# Side-chain replacements in a nanobody designed against the copper chaperone PCu(A)C

The target was the copper chaperone PCu(A)C from Pseudomonadota.

Target sequence: MRRFLFGLTALTMASGPALAGTISAGDGWFRALPGDLPAAGYVVLRNSGKTAVALTGAQSSACPTLMLHMTHQMDGMMHMMEVPKVEIAPGATLNLAPGGYHLMCMKPTLKPGTTVPVNLTFSDGTSLAVNFAVRNAQGK

Starting nanobody, numbered sequentially along the chain: QVQLVESGGGLVRTGGSLRLSCAASGSTSDYLIFKWYRQAPGLQREWIATIASKKYIEYASSVEGRFTGSRENEETVYLYLNNLEPEDTAVYYCEVGFQFSDRTYWGQGTQVTVSS

Predicted structure:
Amino acid sequence: MRRFLFGLTALTMASGPALAGTISAGDGWFRALPGDLPAAGYVVLRNSGKTAVALTGAQSSACPTLMLHMTHQMDGMMHMMEVPKVEIAPGATLNLAPGGYHLMCMKPTLKPGTTVPVNLTFSDGTSLAVNFAVRNAQGK
Amino acid sequence: QVQLVESGGGLVRTGGSLRLSCAASGSTSDYLIFKWYRQAPGLQREWIATIASKKYIEYASSVEGRFTGSRENEETVYLYLNNLEPEDTAVYYCEVGFQFSDRTYWGQGTQVTVSS
């Protein structure tokens, strides 16, 4: 009962809200441009829980400002806009990738060939530290 | 969709100078990253410059010190070709890429011919 029931000493059925923290992440990466141009951040997130959880933000010491953005195409036009959150349905995967959702790192201090931690925040109040590999302007 | 127009090529003597330009048009809010390439007859296309901003321009060692890139605005870049040699004879291409997309677009090229 002790060790295994730390989470199960919620045995009067306080097993409900353990759904928080059901988000897992693959390795992330940044594409760093020369100079102080914004960097693009990408990662794959999976919600293995039974309720929807939204990605609401990201923070890193390498990015004074780190924002959630999307690119969408409308009649031959490509537009970027900041979004406040992106919902991840139960059992779904959210793919931050070029041409879609991304993190925008303003005034980055990113050196290609290094790895930086990014703290991702979610609507359920949880967060997840993810390592992001820094790639050069050619994506290497 | 982005379209590119290169211009400014031509025939010059050894030691001469040219200014190439590349103008992008079309609908995007992404950051444009311009690159210059050249292809001499019988050779592979060679990267010669990357113009990521007004303040960040990278050159291939083969042209550094002779060629100067500049960015007039978000949609237009120049390449100043100075102290031209016959070996600089090539078709010069502009490529535009994007910071937040993996798409790229190429111009049709502009011919530079350097006579002895």

All structures and binding effects described here were predicted by computation, and none is an experimental finding.

## The CDR3 and CDR2 loops

The first mutant carried F100->M in the binder's CDR3. F100 lay against target P38, A39, A40, M80, H102 and M104, and its backbone hydrogen-bonded to that of target G99. Modeling suggested that the binder lost much of its affinity relative to the starting design, which remained the reference. No reliable pose emerged. Methionine is hydrophobic, but its flexible chain probably could not substitute for a broad, rigid ring.

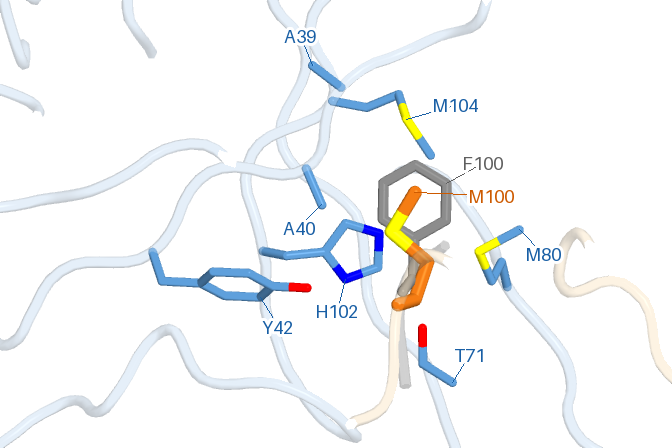
F100->M beside target A40, M80, H102 and M104, with the old side chain in gray, the new one in orange and target residues in blue. In every panel, a dashed line is a polar contact in that particular model; the text goes by what most predictions agree on, which may be fewer bonds.

F98->L altered a CDR3 residue that made a backbone hydrogen bond with target R31. Predicted affinity fell relative to the reference, and the mutant could not be placed with confidence. Leucine can form the same backbone bond, so that contact did not explain the loss.

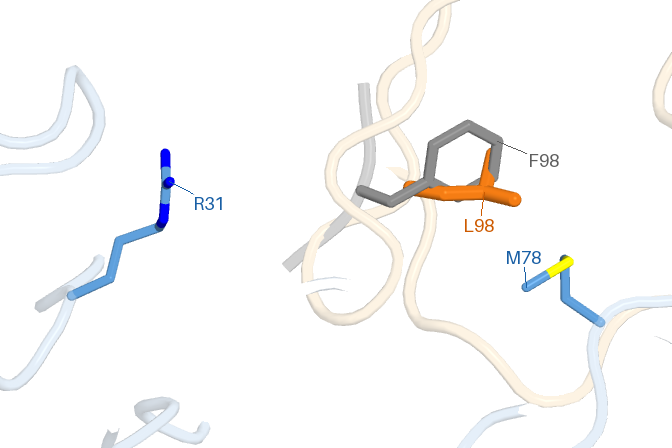
F98->L with target R31 and M78.

In CDR2, A52->P replaced an alanine resting on target P34. The replacement appeared to help binding in the model, and this mutant became the reference. P52 packed against target L33 and L37, while binder Y56 also reached L37. In CDR1, binder T28 and Y31 gained contact with target M77 and M80, respectively, although Q1 and S29 lost hydrogen bonds to the target backbone. Proline's nonpolar ring plausibly suited the leucines and may have stiffened the loop.

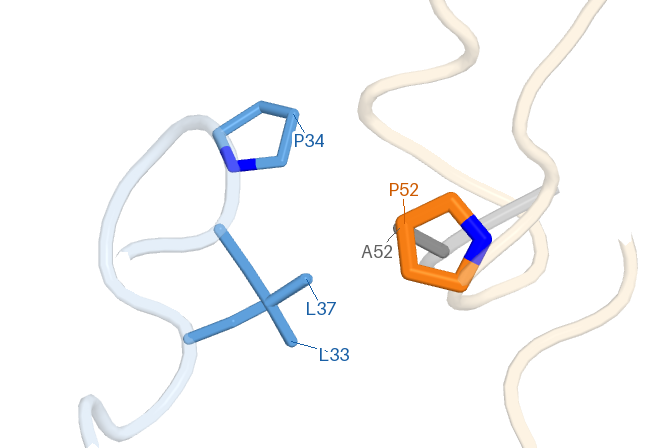
A52->P with target L33, P34 and L37.

Q99->G removed a CDR3 side chain that touched target L33, from a residue hydrogen-bonded to the backbones of target R31 and P38. Modeling indicated a large loss of affinity, and it yielded no dependable pose. Glycine presumably left a gap beside L33 and may have made the loop too flexible.

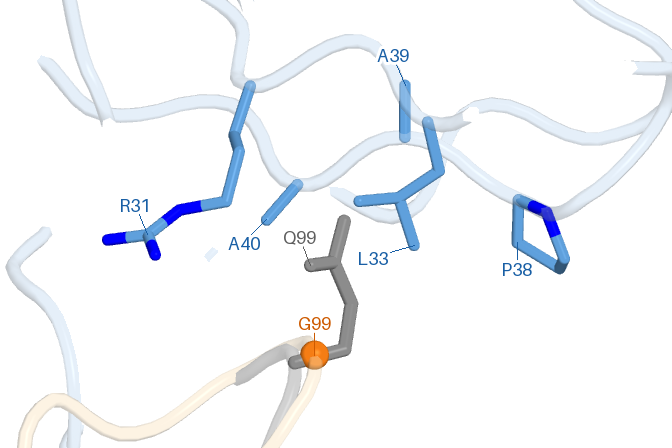
Q99->G with target R31, L33, P38, A39 and A40.

F100->Q changed the binder ring that, in the reference, contacted target A40, M80, H102 and M104. Predicted affinity dropped sharply, again without a credible pose. Together with the methionine mutant, this suggested that a flexible chain, polar or not, was a poor match for this largely nonpolar surface.

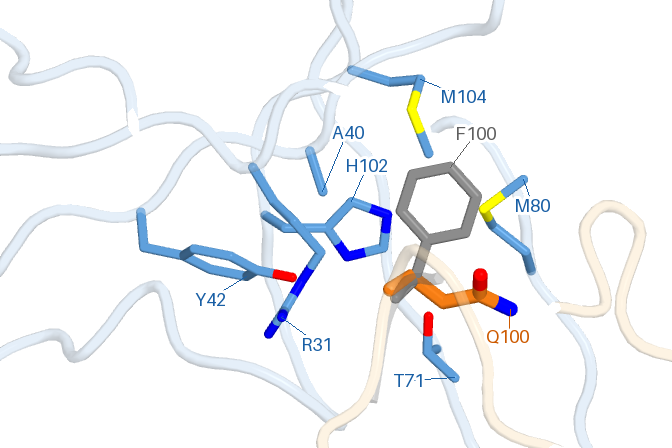
F100->Q with target A40, Y42, M80, H102 and M104.

E58->Y replaced a CDR2 glutamate that lay against target P34. It seemed not to matter for predicted binding and was not retained. Y58 packed on target Q138, and binder T50 and P52 also made contacts near the target's C-terminus. P52 left target L37, however, and the contacts of binder T28 and Y31 with target M77 and M80 disappeared. These gains and losses may have cancelled.

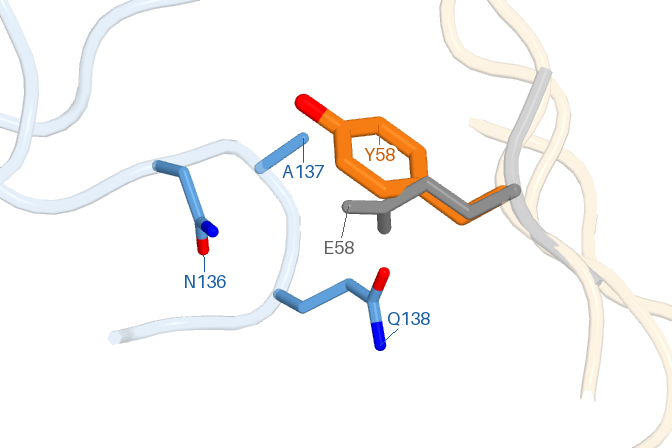
E58->Y with target N136, A137 and Q138, the old binder superimposed on the new pose.

F98->T shortened a CDR3 residue that by now packed against target T71, M78 and M80, besides bonding to R31. Modeling suggested that the binder retained its affinity, and the reference was unchanged. T98 only grazed target R31. Binder Q99 gained packing on R31 and a backbone hydrogen bond with target Y42, while Q99 and S101 each lost a bond to R31. The ring thus appeared dispensable here, although the contacts did not show why threonine was tolerated when leucine, in the starting design, had not been.

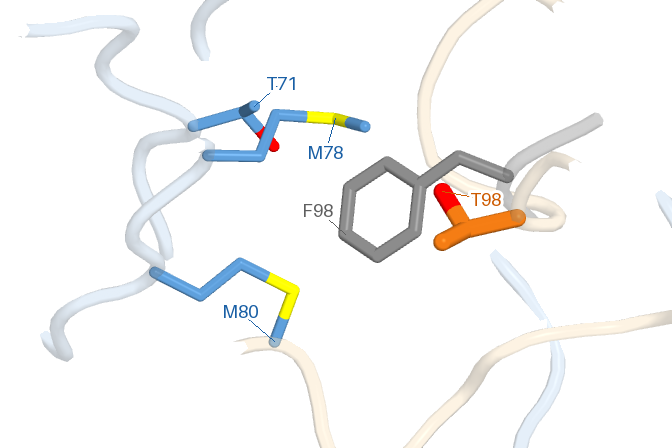
F98->T with target T71, M78 and M80.

Further along CDR3, D102->P replaced an aspartate that formed a salt bridge with target R31 and touched target P98. Computed affinity fell relative to the reference. P102 kept the P98 contact but had no charge to pair with the arginine, the likeliest cause of the decline. Contacts also shifted elsewhere, with binder P52 leaving target L37, so backbone strain may have contributed.

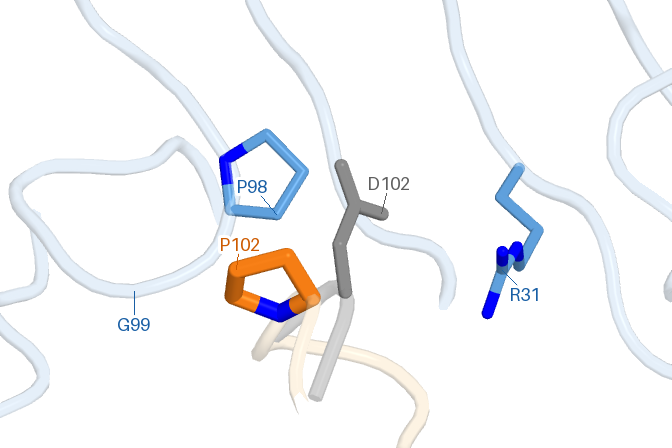
D102->P with target R31, P98 and G99.

## The CDR1 region

S29->F enlarged a binder serine that made only marginal contact with target M78. The replacement had no evident effect on predicted binding and was set aside. F29 packed against target M77 and M78. Aromatic rings generally pair well with methionine, but this site may have been too exposed for the added contact to matter.

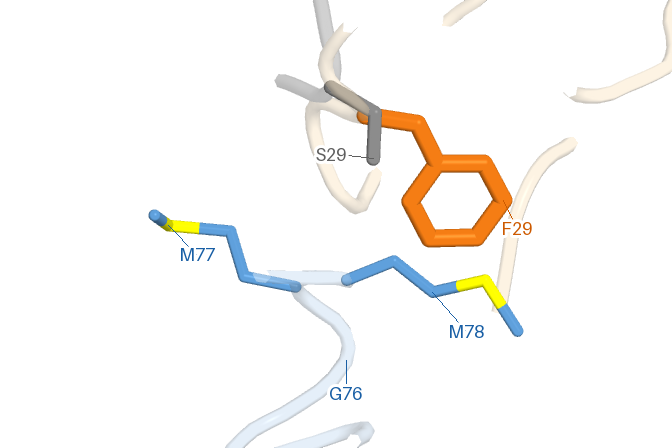
S29->F with target G76, M77 and M78.

G26->N added a side chain where the binder only brushed target G76. According to the model, affinity was preserved, and the reference stood. N26 remained just as peripheral, which probably explained the tolerance. A new hydrogen bond between binder Y105 and target Q73 brought no apparent benefit.

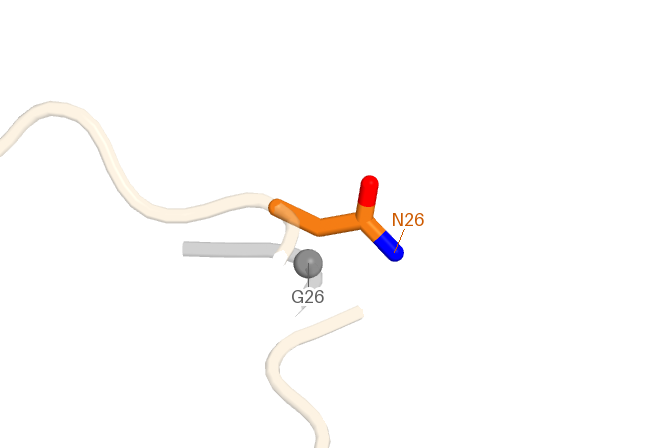
G26->N, with no target residue near enough to be drawn.

K35->L replaced a binder lysine that packed on target A137 and hydrogen-bonded to its backbone. The mutant's predicted affinity was lower than that of the reference. L35 touched target Q138 instead, and its side chain could not donate a hydrogen bond. Binder T50 also lost its bond to Q138, and T28 and F98 lost contact with target M77 and M78. Lysine's polar tip probably suited this edge better than a hydrocarbon did.

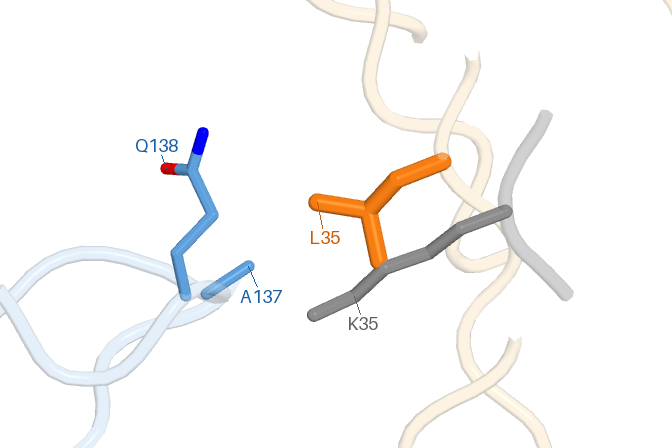
K35->L with target A137 and Q138.

S29->H placed a polar ring at the binder position that skimmed target M78. This appeared to make no difference to modeled binding, so serine was kept. H29 lay against target M77 and M78 and hydrogen-bonded to the M78 backbone. As with phenylalanine, additional contact at this position did not amount to a predicted gain.

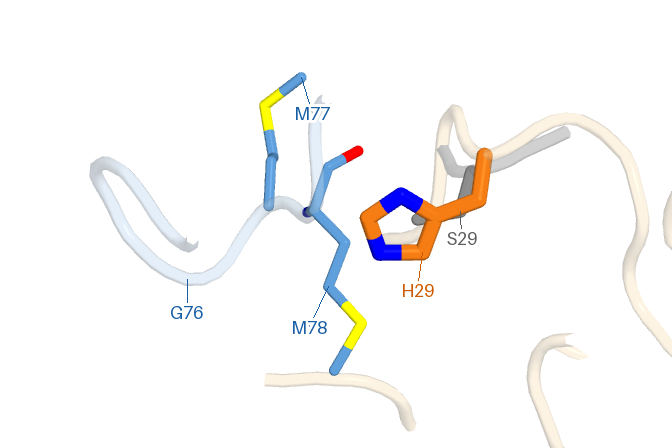
S29->H with target G76, M77 and M78.

## CDR3 and the methionine-rich surface

F98->I put a branched aliphatic residue in place of the binder ring that contacted target T71, M78 and M80. Modeling pointed to a severe loss of affinity and gave no trustworthy pose. Neither branching near the backbone nor loss of the ring was a sufficient explanation, since threonine shared both features. Both aliphatic replacements had fared poorly, for reasons the contacts left unresolved.

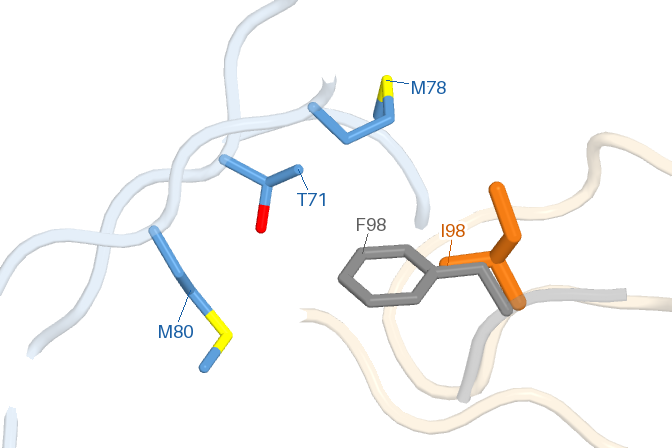
F98->I with target T71, M78 and M80.

Q99->F replaced the binder glutamine that touched target L33 and bonded to the backbones of target R31 and P38. Predicted affinity rose, and the mutant became the reference. F99 gave up those hydrogen bonds but packed against target L33, P38, A39, A40, M80 and M104, much of the surface originally covered by binder F100. Binder V2 and F98 gained contact with target M77, and S27 with target D75, while T28, T50 and E58 lost contacts. Considered alongside the glycine mutant, the result suggested that filling this hydrophobic site mattered more than hydrogen bonding within it.

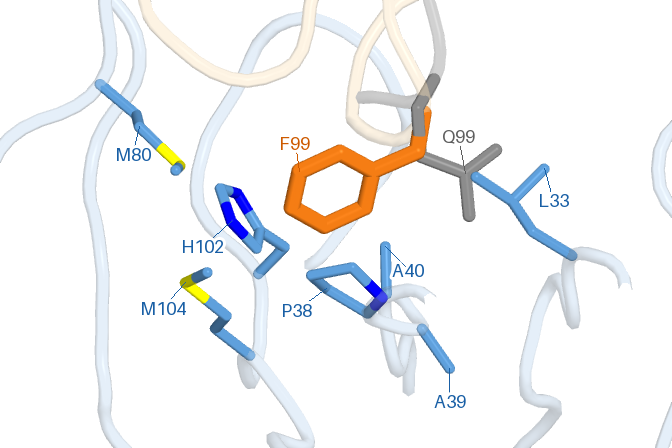
Q99->F with target L33, P38, A39, A40, M80 and M104.

R103->E reversed the charge of a binder residue lying against target M78. It seemed neutral for predicted binding and was not adopted. E103 kept the same contact, which probably depended on the methylene groups common to both side chains rather than on charge.

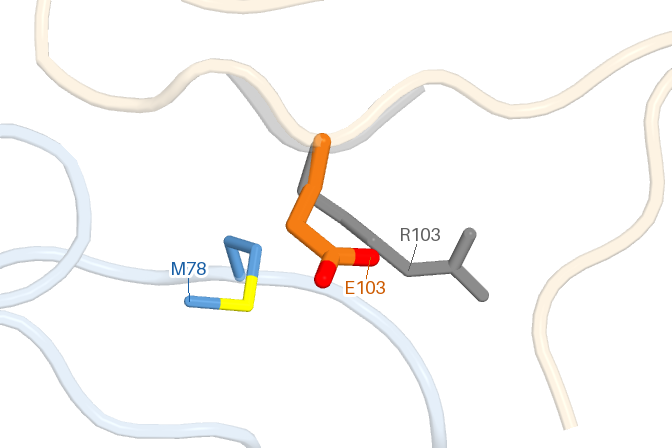
R103->E with target M78.

## Requirements of the target surface

The best design combined A52->P/Q99->F. It was predicted to bind far better than the starting nanobody, although its modeled interface was only moderately certain.

Final sequence: QVQLVESGGGLVRTGGSLRLSCAASGSTSDYLIFKWYRQAPGLQREWIATIPSKKYIEYASSVEGRFTGSRENEETVYLYLNNLEPEDTAVYYCEVGFFFSDRTYWGQGTQVTVSS

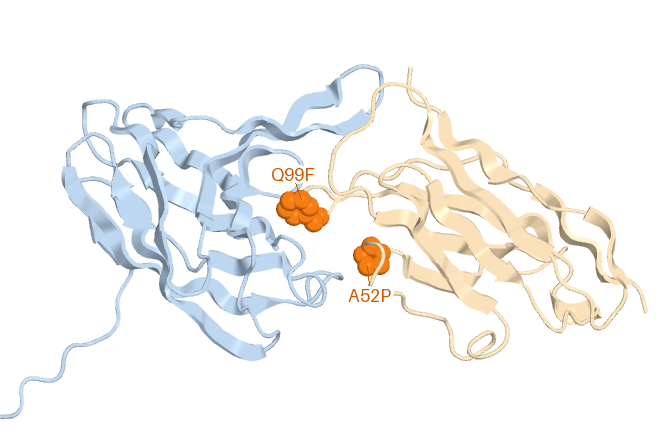
The final complex, with the target in pale blue, the binder in pale orange and the side chains changed by A52->P/Q99->F as orange spheres.

The predictions favored adjacent aromatic residues at binder positions 99 and 100. F99 covered the hydrophobic patch around target L33, A40 and M104, while F100 finally lay against target T71, M78, H79, M80 and H102, with backbone hydrogen bonds to target Y42 and G99. They also favored proline at binder position 52, beside target L37, and an aspartate at 102 to pair with target R31. Lysine was preferred to leucine at binder position 35, although its contact with target A137 was not evident in the final model.

Binder positions 26, 29, 58 and 103 tolerated the replacements tried without predicted benefit, and position 98 accepted phenylalanine or threonine. The predictions argued against methionine or glutamine at 100, glycine at 99, leucine or isoleucine at 98, and proline at 102.